The target is glutathione S-transferase 2 from Musca domestica.

Target sequence: MDFYYLPLSAPCRSVIMTAKALGIELNKKLLNLFEGEHLKPEFLKINPQHTIPTLVDNGFAMWESRAIMVYLVEKYGKQNDPLYPSCPKKRALINQRLYFDMGTLWKSYADYTYPQFRENKPADPELFKKFESALEFLNIFLSQSKYAAGETMTLADLAILASVSTFDVVQMDLSKYEHILRWYNMLKDTAPGAAENWAGCLEMKKYFKK

Starting minibinder sequence: MKTLMERINEIMNGEGMPPGEPFDADRFARQLQMLLDLLRADSSLSPEEAQEVIESLEQRFFFAAMEPGYVNPEIVELRREIKKELEKLL

Backbone model:
Amino acid sequence: MDFYYLPLSAPCRSVIMTAKALGIELNKKLLNLFEGEHLKPEFLKINPQHTIPTLVDNGFAMWESRAIMVYLVEKYGKQNDPLYPSCPKKRALINQRLYFDMGTLWKSYADYTYPQFRENKPADPELFKKFESALEFLNIFLSQSKYAAGETMTLADLAILASVSTFDVVQMDLSKYEHILRWYNMLKDTAPGAAENWAGCLEMKKYFKK
Amino acid sequence: MKTLMERINEIMNGEGMPPGEPFDADRFARQLQMLLDLLRADSSLSPEEAQEVIESLEQRFFFAAMEPGYVNPEIVELRREIKKELEKLL
Repeated sequence: MDFYYLPLSAPCRSVIMTAKALGIELNKKLLNLFEGEHLKPEFLKINPQHTIPTLVDNGFAMWESRAIMVYLVEKYGKQNDPLYPSCPKKRALINQRLYFDMGTLWKSYADYTYPQFRENKPADPELFKKFESALEFLNIFLSQSKYAAGETMTLADLAILASVSTFDVVQMDLSKYEHILRWYNMLKDTAPGAAENWAGCLEMKKYFKK
Repeated sequence: MKTLMERINEIMNGEGMPPGEPFDADRFARQLQMLLDLLRADSSLSPEEAQEVIESLEQRFFFAAMEPGYVNPEIVELRREIKKELEKLL
């Protein structure tokens, strides 16, 4: 399986952690966005949205990290794999958390931070409030169960760990979110692929100027 | 009169250009072209200043590269040319 990625990308790291949890090997292909490798014709033929991560599995091309994570468990996981169980209610909650991570948690972080560093705009307190609201929702979810989507680790935890570890490495203040801290301290060093995830966070941190 | 570093900061902060409400890759390309033209005309940066500009530029590229709709390939070439000019000053 060819996997086009950068380690500094949180969505790429969530797929890497999923592969580690499943014990499967990815043929990792660095795609240097800074050099425009994602815009070359040979990559556009694979993924016209020119995004990473992108997976190619025996001629089947797909992208969107959270869709890739589901595909890997469905194809290469155990029957009724605990990362993505067949129970409709458990599966619905995992999906809900994956969309929360994409559209609320990560999105609010990116909306708050990217203009500051990409365009040197001042920190927007309204965008920061949205990020705090996303963290408060995550803290509520983690107050109600040991993991992000229940009592066992699932794809939801791996996706959210990639996001929260990003917040950690760039020194976002998480101190008031006791349930996030409990959950993060439990998984930061022990989740499948945790070491590779953190190495990618450190690589990404090089682009943050204090 | 303004130092070269002050003029670089004006370009990179968008002074004299319409403010882009959302990120605009074409506007970013125009800022980079202005920076390249300026560096080709004036090389009076210290090595420390040149390194500072390189780091600031790479930060901006990192966050621009992560933006959906980042499709202006001219930005890739401009980044290479600007880095080349600044690296001569190290």

Nothing was measured in the lab: every structure and outcome here was computed.

## Round 1: Q59D and A64Y

Q59D and A64Y in the binder produced looser predicted binding than the start, which remained the running best. On helix 3, position 59 left target F117 for Y207, while Y64 lay against target R118 as alanine had. The new charge or the extra bulk could have been responsible.

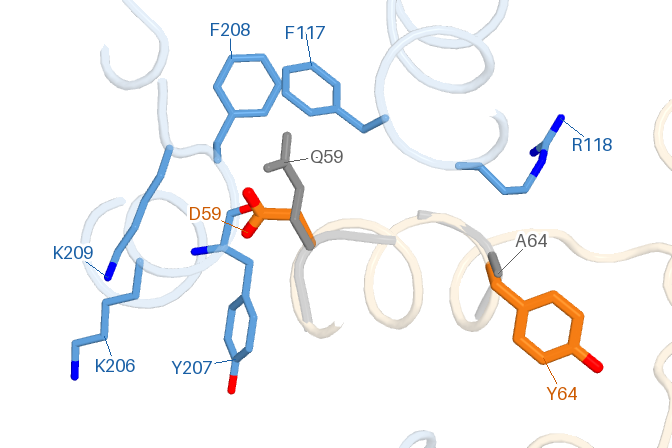
Q59D and A64Y near target F117, R118 and Y207, with old side chains gray, new ones orange and target residues blue. In every panel, a dashed line is a polar contact in that particular model; the text follows the consensus of the predictions, so the two can differ.

## Round 2: F23Y, A65F and Y70E

Relative to the running best, F23Y, A65F and Y70E made the modelled interaction weaker. Loop residue 23 stayed against target R118 and E119, F65 on helix 3 reached target F34 as well as L33, and loop residue 70 lost its faint contact with target L39 and H50. These changes singled out no culprit.

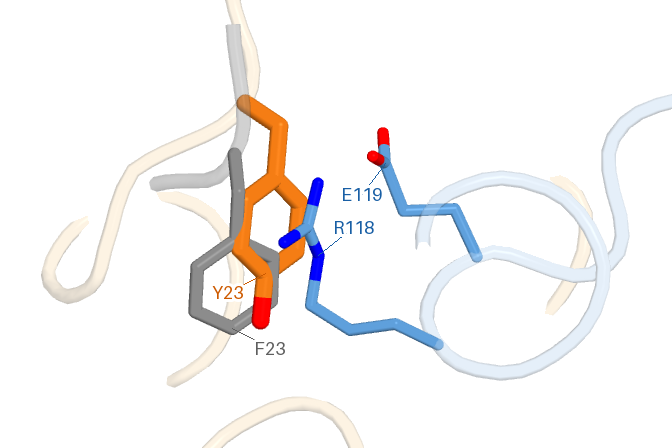
F23Y beside target R118 and E119.

## Round 3: R60T and A64W

For R60T and A64W, the prediction was unchanged binding, and neither was kept. Both helix 3 residues stayed against target R118 and added hydrogen bonds to the target backbone, at F117 and R118 respectively. Those bonds may have offset a cost of fitting in tryptophan.

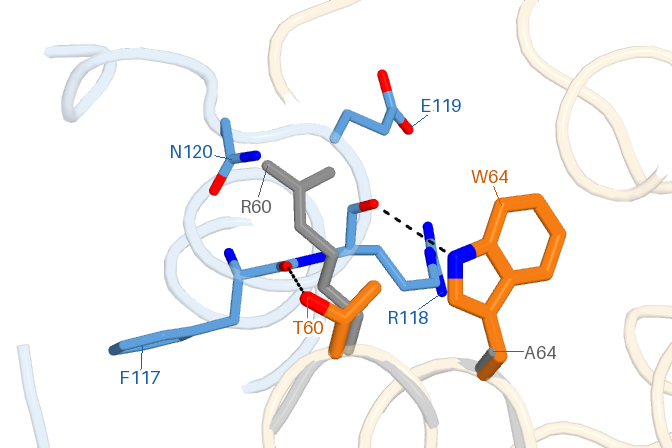
R60T and A64W along target F117 to N120.

## Round 4: F61V and A65I

With F61V and A65I introduced, predicted affinity rose, and this became the running best. On helix 3, the smaller V61 still touched target F34, while I65 covered target L33 and F34 where alanine had reached only L33. Fuller burial of that hydrophobic pair plausibly helped, though neither swap was tested alone.

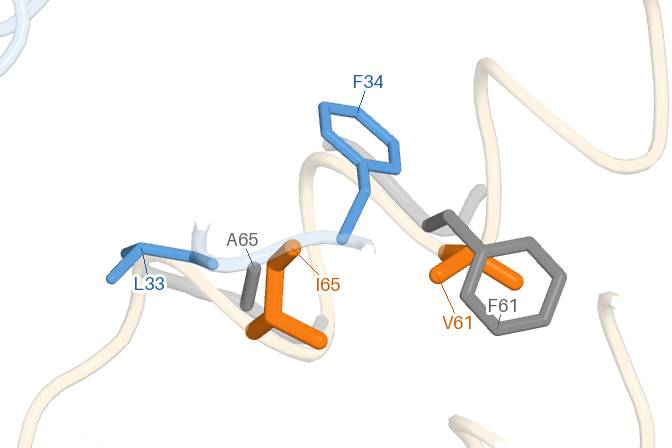
A65I and F61V against target L33 and F34.

## Round 5: I8V and I65P

On swapping in I8V and I65P, predicted binding went down sharply, and the binder could not be placed reliably. I8 on helix 1 had made no consistent target contact, whereas I65 had covered target L33 and F34. Proline lacks the amide hydrogen that helices use and may have distorted helix 3.

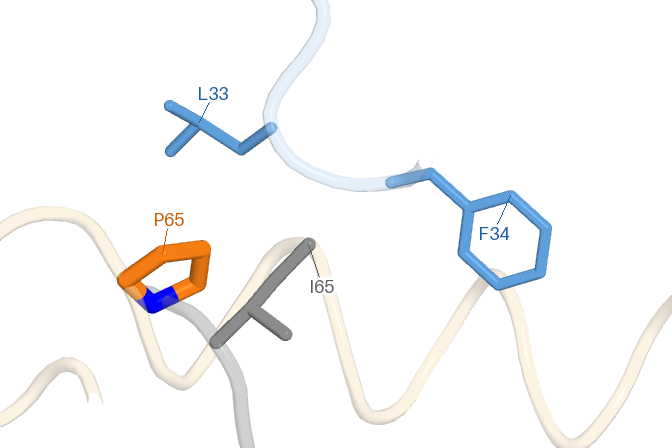
I65P with target L33 and F34.

## Round 6: G20D, F23T and V76W

Compared with the running best, G20D, F23T and V76W gave looser predicted binding. In the binder's loop, position 20 lost a glancing contact with target K121, and position 23 let go of target R118 and E119. W76 on helix 4 spread beyond target E35 and G36 to F34, H38 and L39, but this apparently could not make up for the loop's losses.

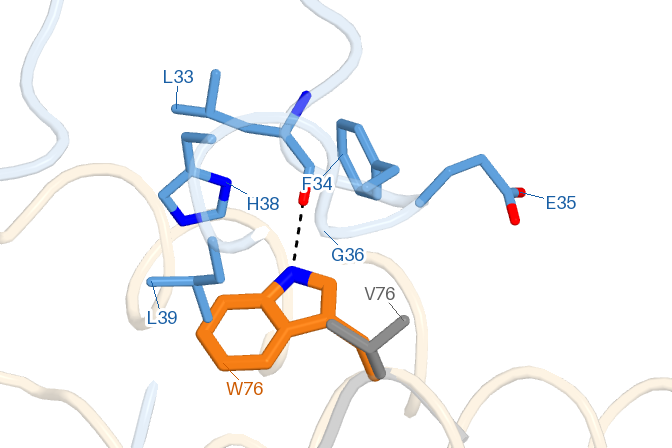
V76W beside target L33 to G36, H38 and L39.

## Round 7: R60M and A64I

Relative to the running best, R60M and A64I weakened the computed interaction. Both still lay against target R118, but binder Q59 lost its hydrogen bond to the target's F117 backbone, and binder V61 and F63 left target F34 and Y207 respectively. The hydrophobic replacements may have shifted how helix 3 sat.

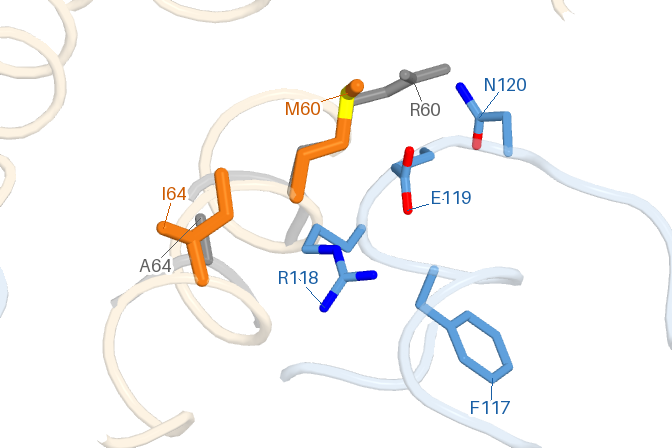
R60M and A64I near target F117 to N120.

## Round 8: F62E, V76F and R79W

For F62E, V76F and R79W, the prediction was much weaker binding, with no dependable arrangement of the complex. F62 on helix 3 had nestled among target L8, F34, M204 and Y207, a hydrophobic site where a carboxylate would probably be costly. On helix 4, V76F added bulk where valine had met target E35 and G36, and R79W removed the charge that had paired with target E35.

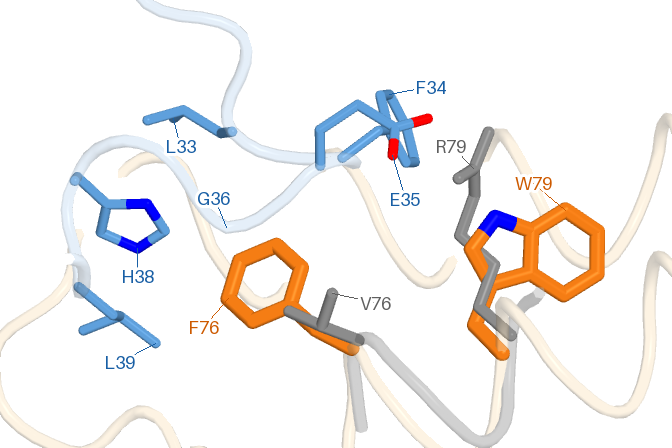
V76F and R79W with target F34, E35 and G36.

## Round 9: R60Q and I65V

With R60Q and I65V introduced, predicted affinity held steady, and the running best stood. Q60 stayed against target R118 and added hydrogen bonds to its backbone and to target N120. The shorter V65 kept target L33 but lost F34, while its backbone bonded to target H38. Polar gains may have balanced the lost packing.

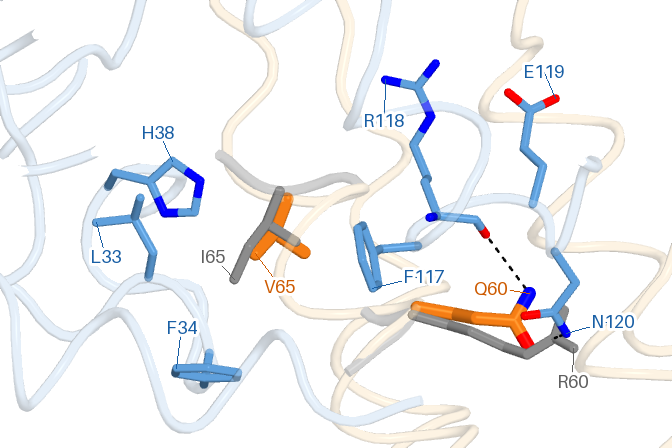
R60Q and I65V with target L33, F34, H38, R118 and N120.

## Round 10: E21F, F63V and E67Q

After E21F, F63V and E67Q, predicted binding went down. Loop residue F21 leaned more fully on target K121, but shrinking F63 on helix 3 gave up target F117 and Y207, and neutralizing loop residue E67 removed its salt bridge to target R118. Either loss could explain the decline.

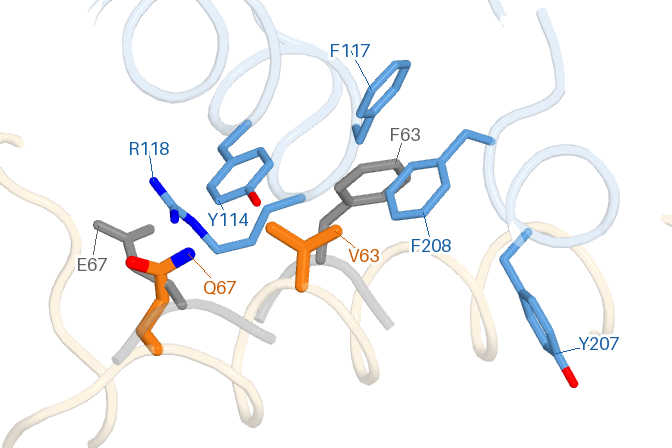
F63V and E67Q among target Y114, F117, R118, Y207 and F208.

## Round 11: F28L and P73Q

F28L and P73Q produced tighter predicted binding than the running best, and both were carried forward. Position 28 on helix 2 lost a marginal contact with target R118, and position 73 on helix 4 only grazed target L39 before and after, so their own contacts did not explain the gain. The effect may have been indirect, since binder R60 now hydrogen-bonded to the target backbone at F117 and R118.

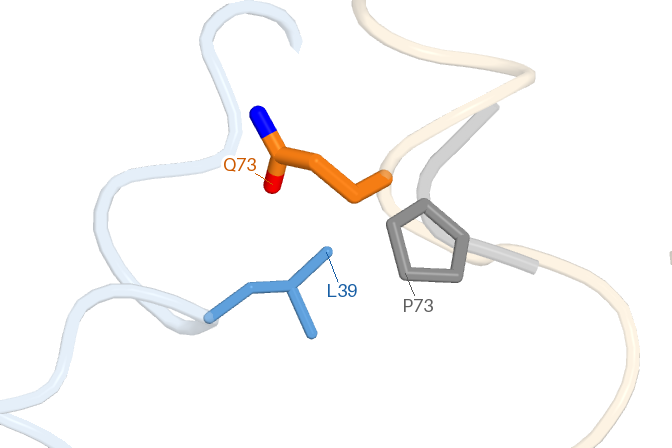
P73Q near target L39.

## Round 12: F23Y and F62H

Relative to the running best, F23Y and F62H made the predicted interaction far weaker and left the binder's placement uncertain. F23 had rested on target R118 and E119, and F62 on target L8, F34 and Y207. As in round 8, a more polar residue at 62 probably suited that site poorly, although F23Y had also appeared in an earlier setback.

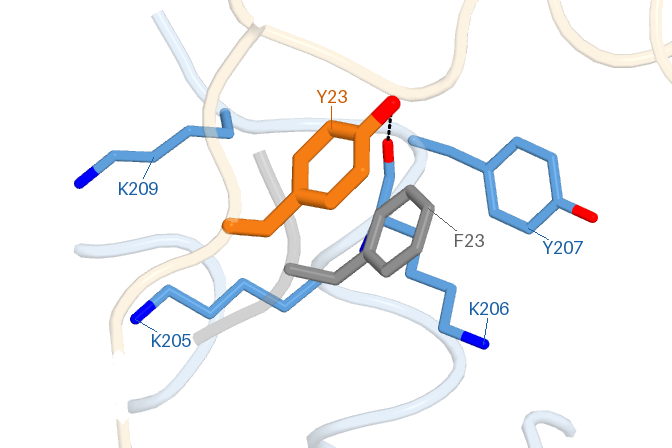
F23Y, with the old binder laid onto the new pose, near target K205, K206, Y207 and K209.

## Round 13: R60Y and F63W

For R60Y and F63W, the computed verdict was greatly weakened binding. Y60 only skimmed the target, losing arginine's hydrogen bonds to the backbone of target F117 and R118. W63 kept phenylalanine's neighbours and bonded to the backbone of target Y207, but its own backbone no longer bonded to target R118. Lost hydrogen bonds or crowding by the larger ring may have been to blame.

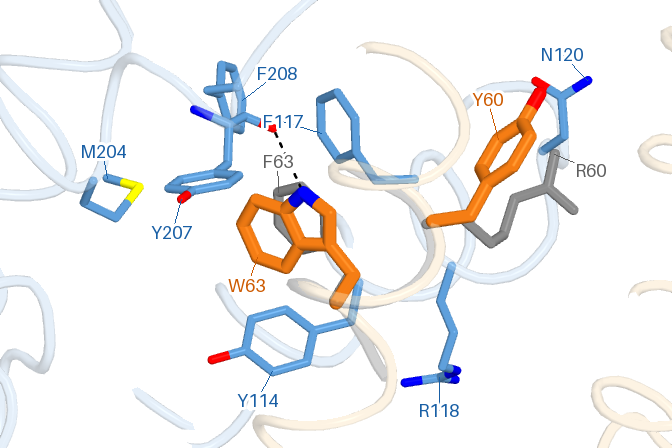
F63W and R60Y among target Y114, F117, R118, Y207 and F208.

## Round 14: A64Y and V71S

With A64Y and V71S introduced, predicted affinity fell. Y64 found no partner beyond target R118, and loop residue 71 traded a light touch on target H38 for contact with H50. Binder R60 and F63 lost hydrogen bonds to target F117 and R118 respectively, suggesting that tyrosine disturbed its neighbours.

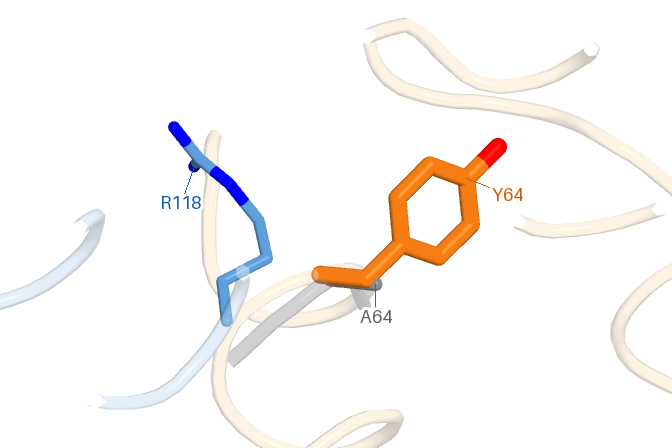
A64Y against target R118.

## Round 15: R60Q, I65M and V71F

On making R60Q, I65M and V71F, predicted binding went up slightly, giving a new running best. Q60 kept the hydrogen bond to the target backbone at R118 but not F117, and M65 still covered target L33 and F34. F71 settled against target L33, H38 and L39, where valine had only brushed H38, a plausible but unisolated source of the gain.

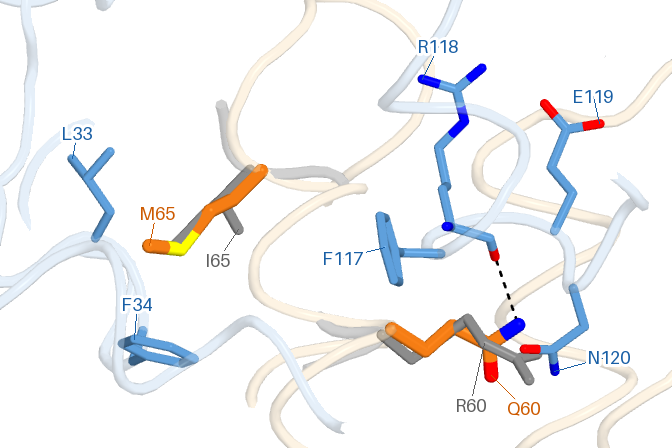
R60Q and I65M with target L33, F34, F117 and R118.

## Round 16: Q60K, M65I and Y70L

Compared with the running best, Q60K, M65I and Y70L yielded looser predicted binding. K60 kept glutamine's contacts and added a hydrogen bond to target N120, I65 still covered target L33 and F34, and L70 met target R118 as tyrosine had. These contacts did not account for the drop, though binder E67 did lose touch with target Y114.

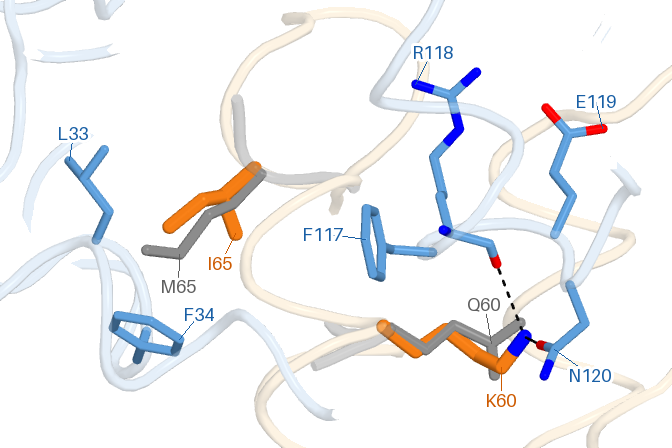
Q60K and M65I with target L33, F34, R118 and N120.

## The final design

The best design came from round 15 and carried F28L, R60Q, F61V, A65M, V71F and P73Q. It was predicted to bind far better than the start, with a confidently modelled interface.

Final sequence: MKTLMERINEIMNGEGMPPGEPFDADRLARQLQMLLDLLRADSSLSPEEAQEVIESLEQQVFFAMMEPGYFNQEIVELRREIKKELEKLL

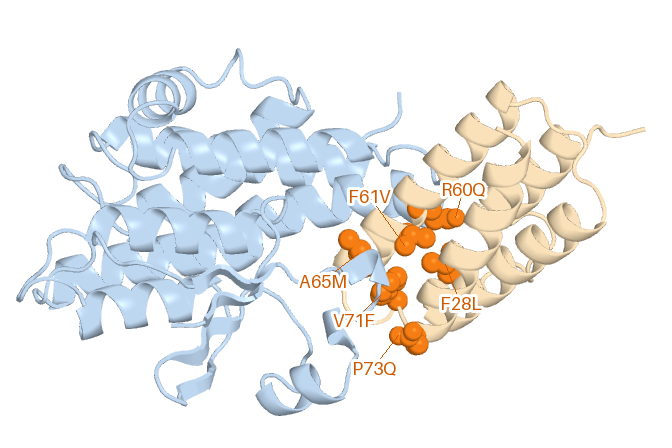
The whole final complex, with the target pale blue, the binder pale orange and side chains that differ from the start as orange spheres.

## What the target wants

The predictions favored a hydrophobic face on binder helix 3: F62 among target L8, F34, M204 and Y207, and F63 against target Y114, F117, R118 and F208. Around target L33 and F34, the better designs had valine at binder position 61 and isoleucine or methionine at 65, with F71 perhaps helping by extending the cover to target H38 and L39.

Around target R118, they favored binder F23 alongside it, glutamine or arginine at 60 bonding to its backbone, a small A64, and an acidic E67 pairing with its charge. On helix 4, the basic R79 and R80 complemented target E35.

Because swaps always came in groups, the warnings are inferences. The predictions argued against polar residues at binder position 62, a smaller or larger side chain at 63, proline at 65, replacing F23, and removing the charges at 67 and 79. Methionine or tyrosine at 60 and tyrosine or isoleucine at 64 also accompanied losses, although tryptophan at 64 was tolerated alongside T60.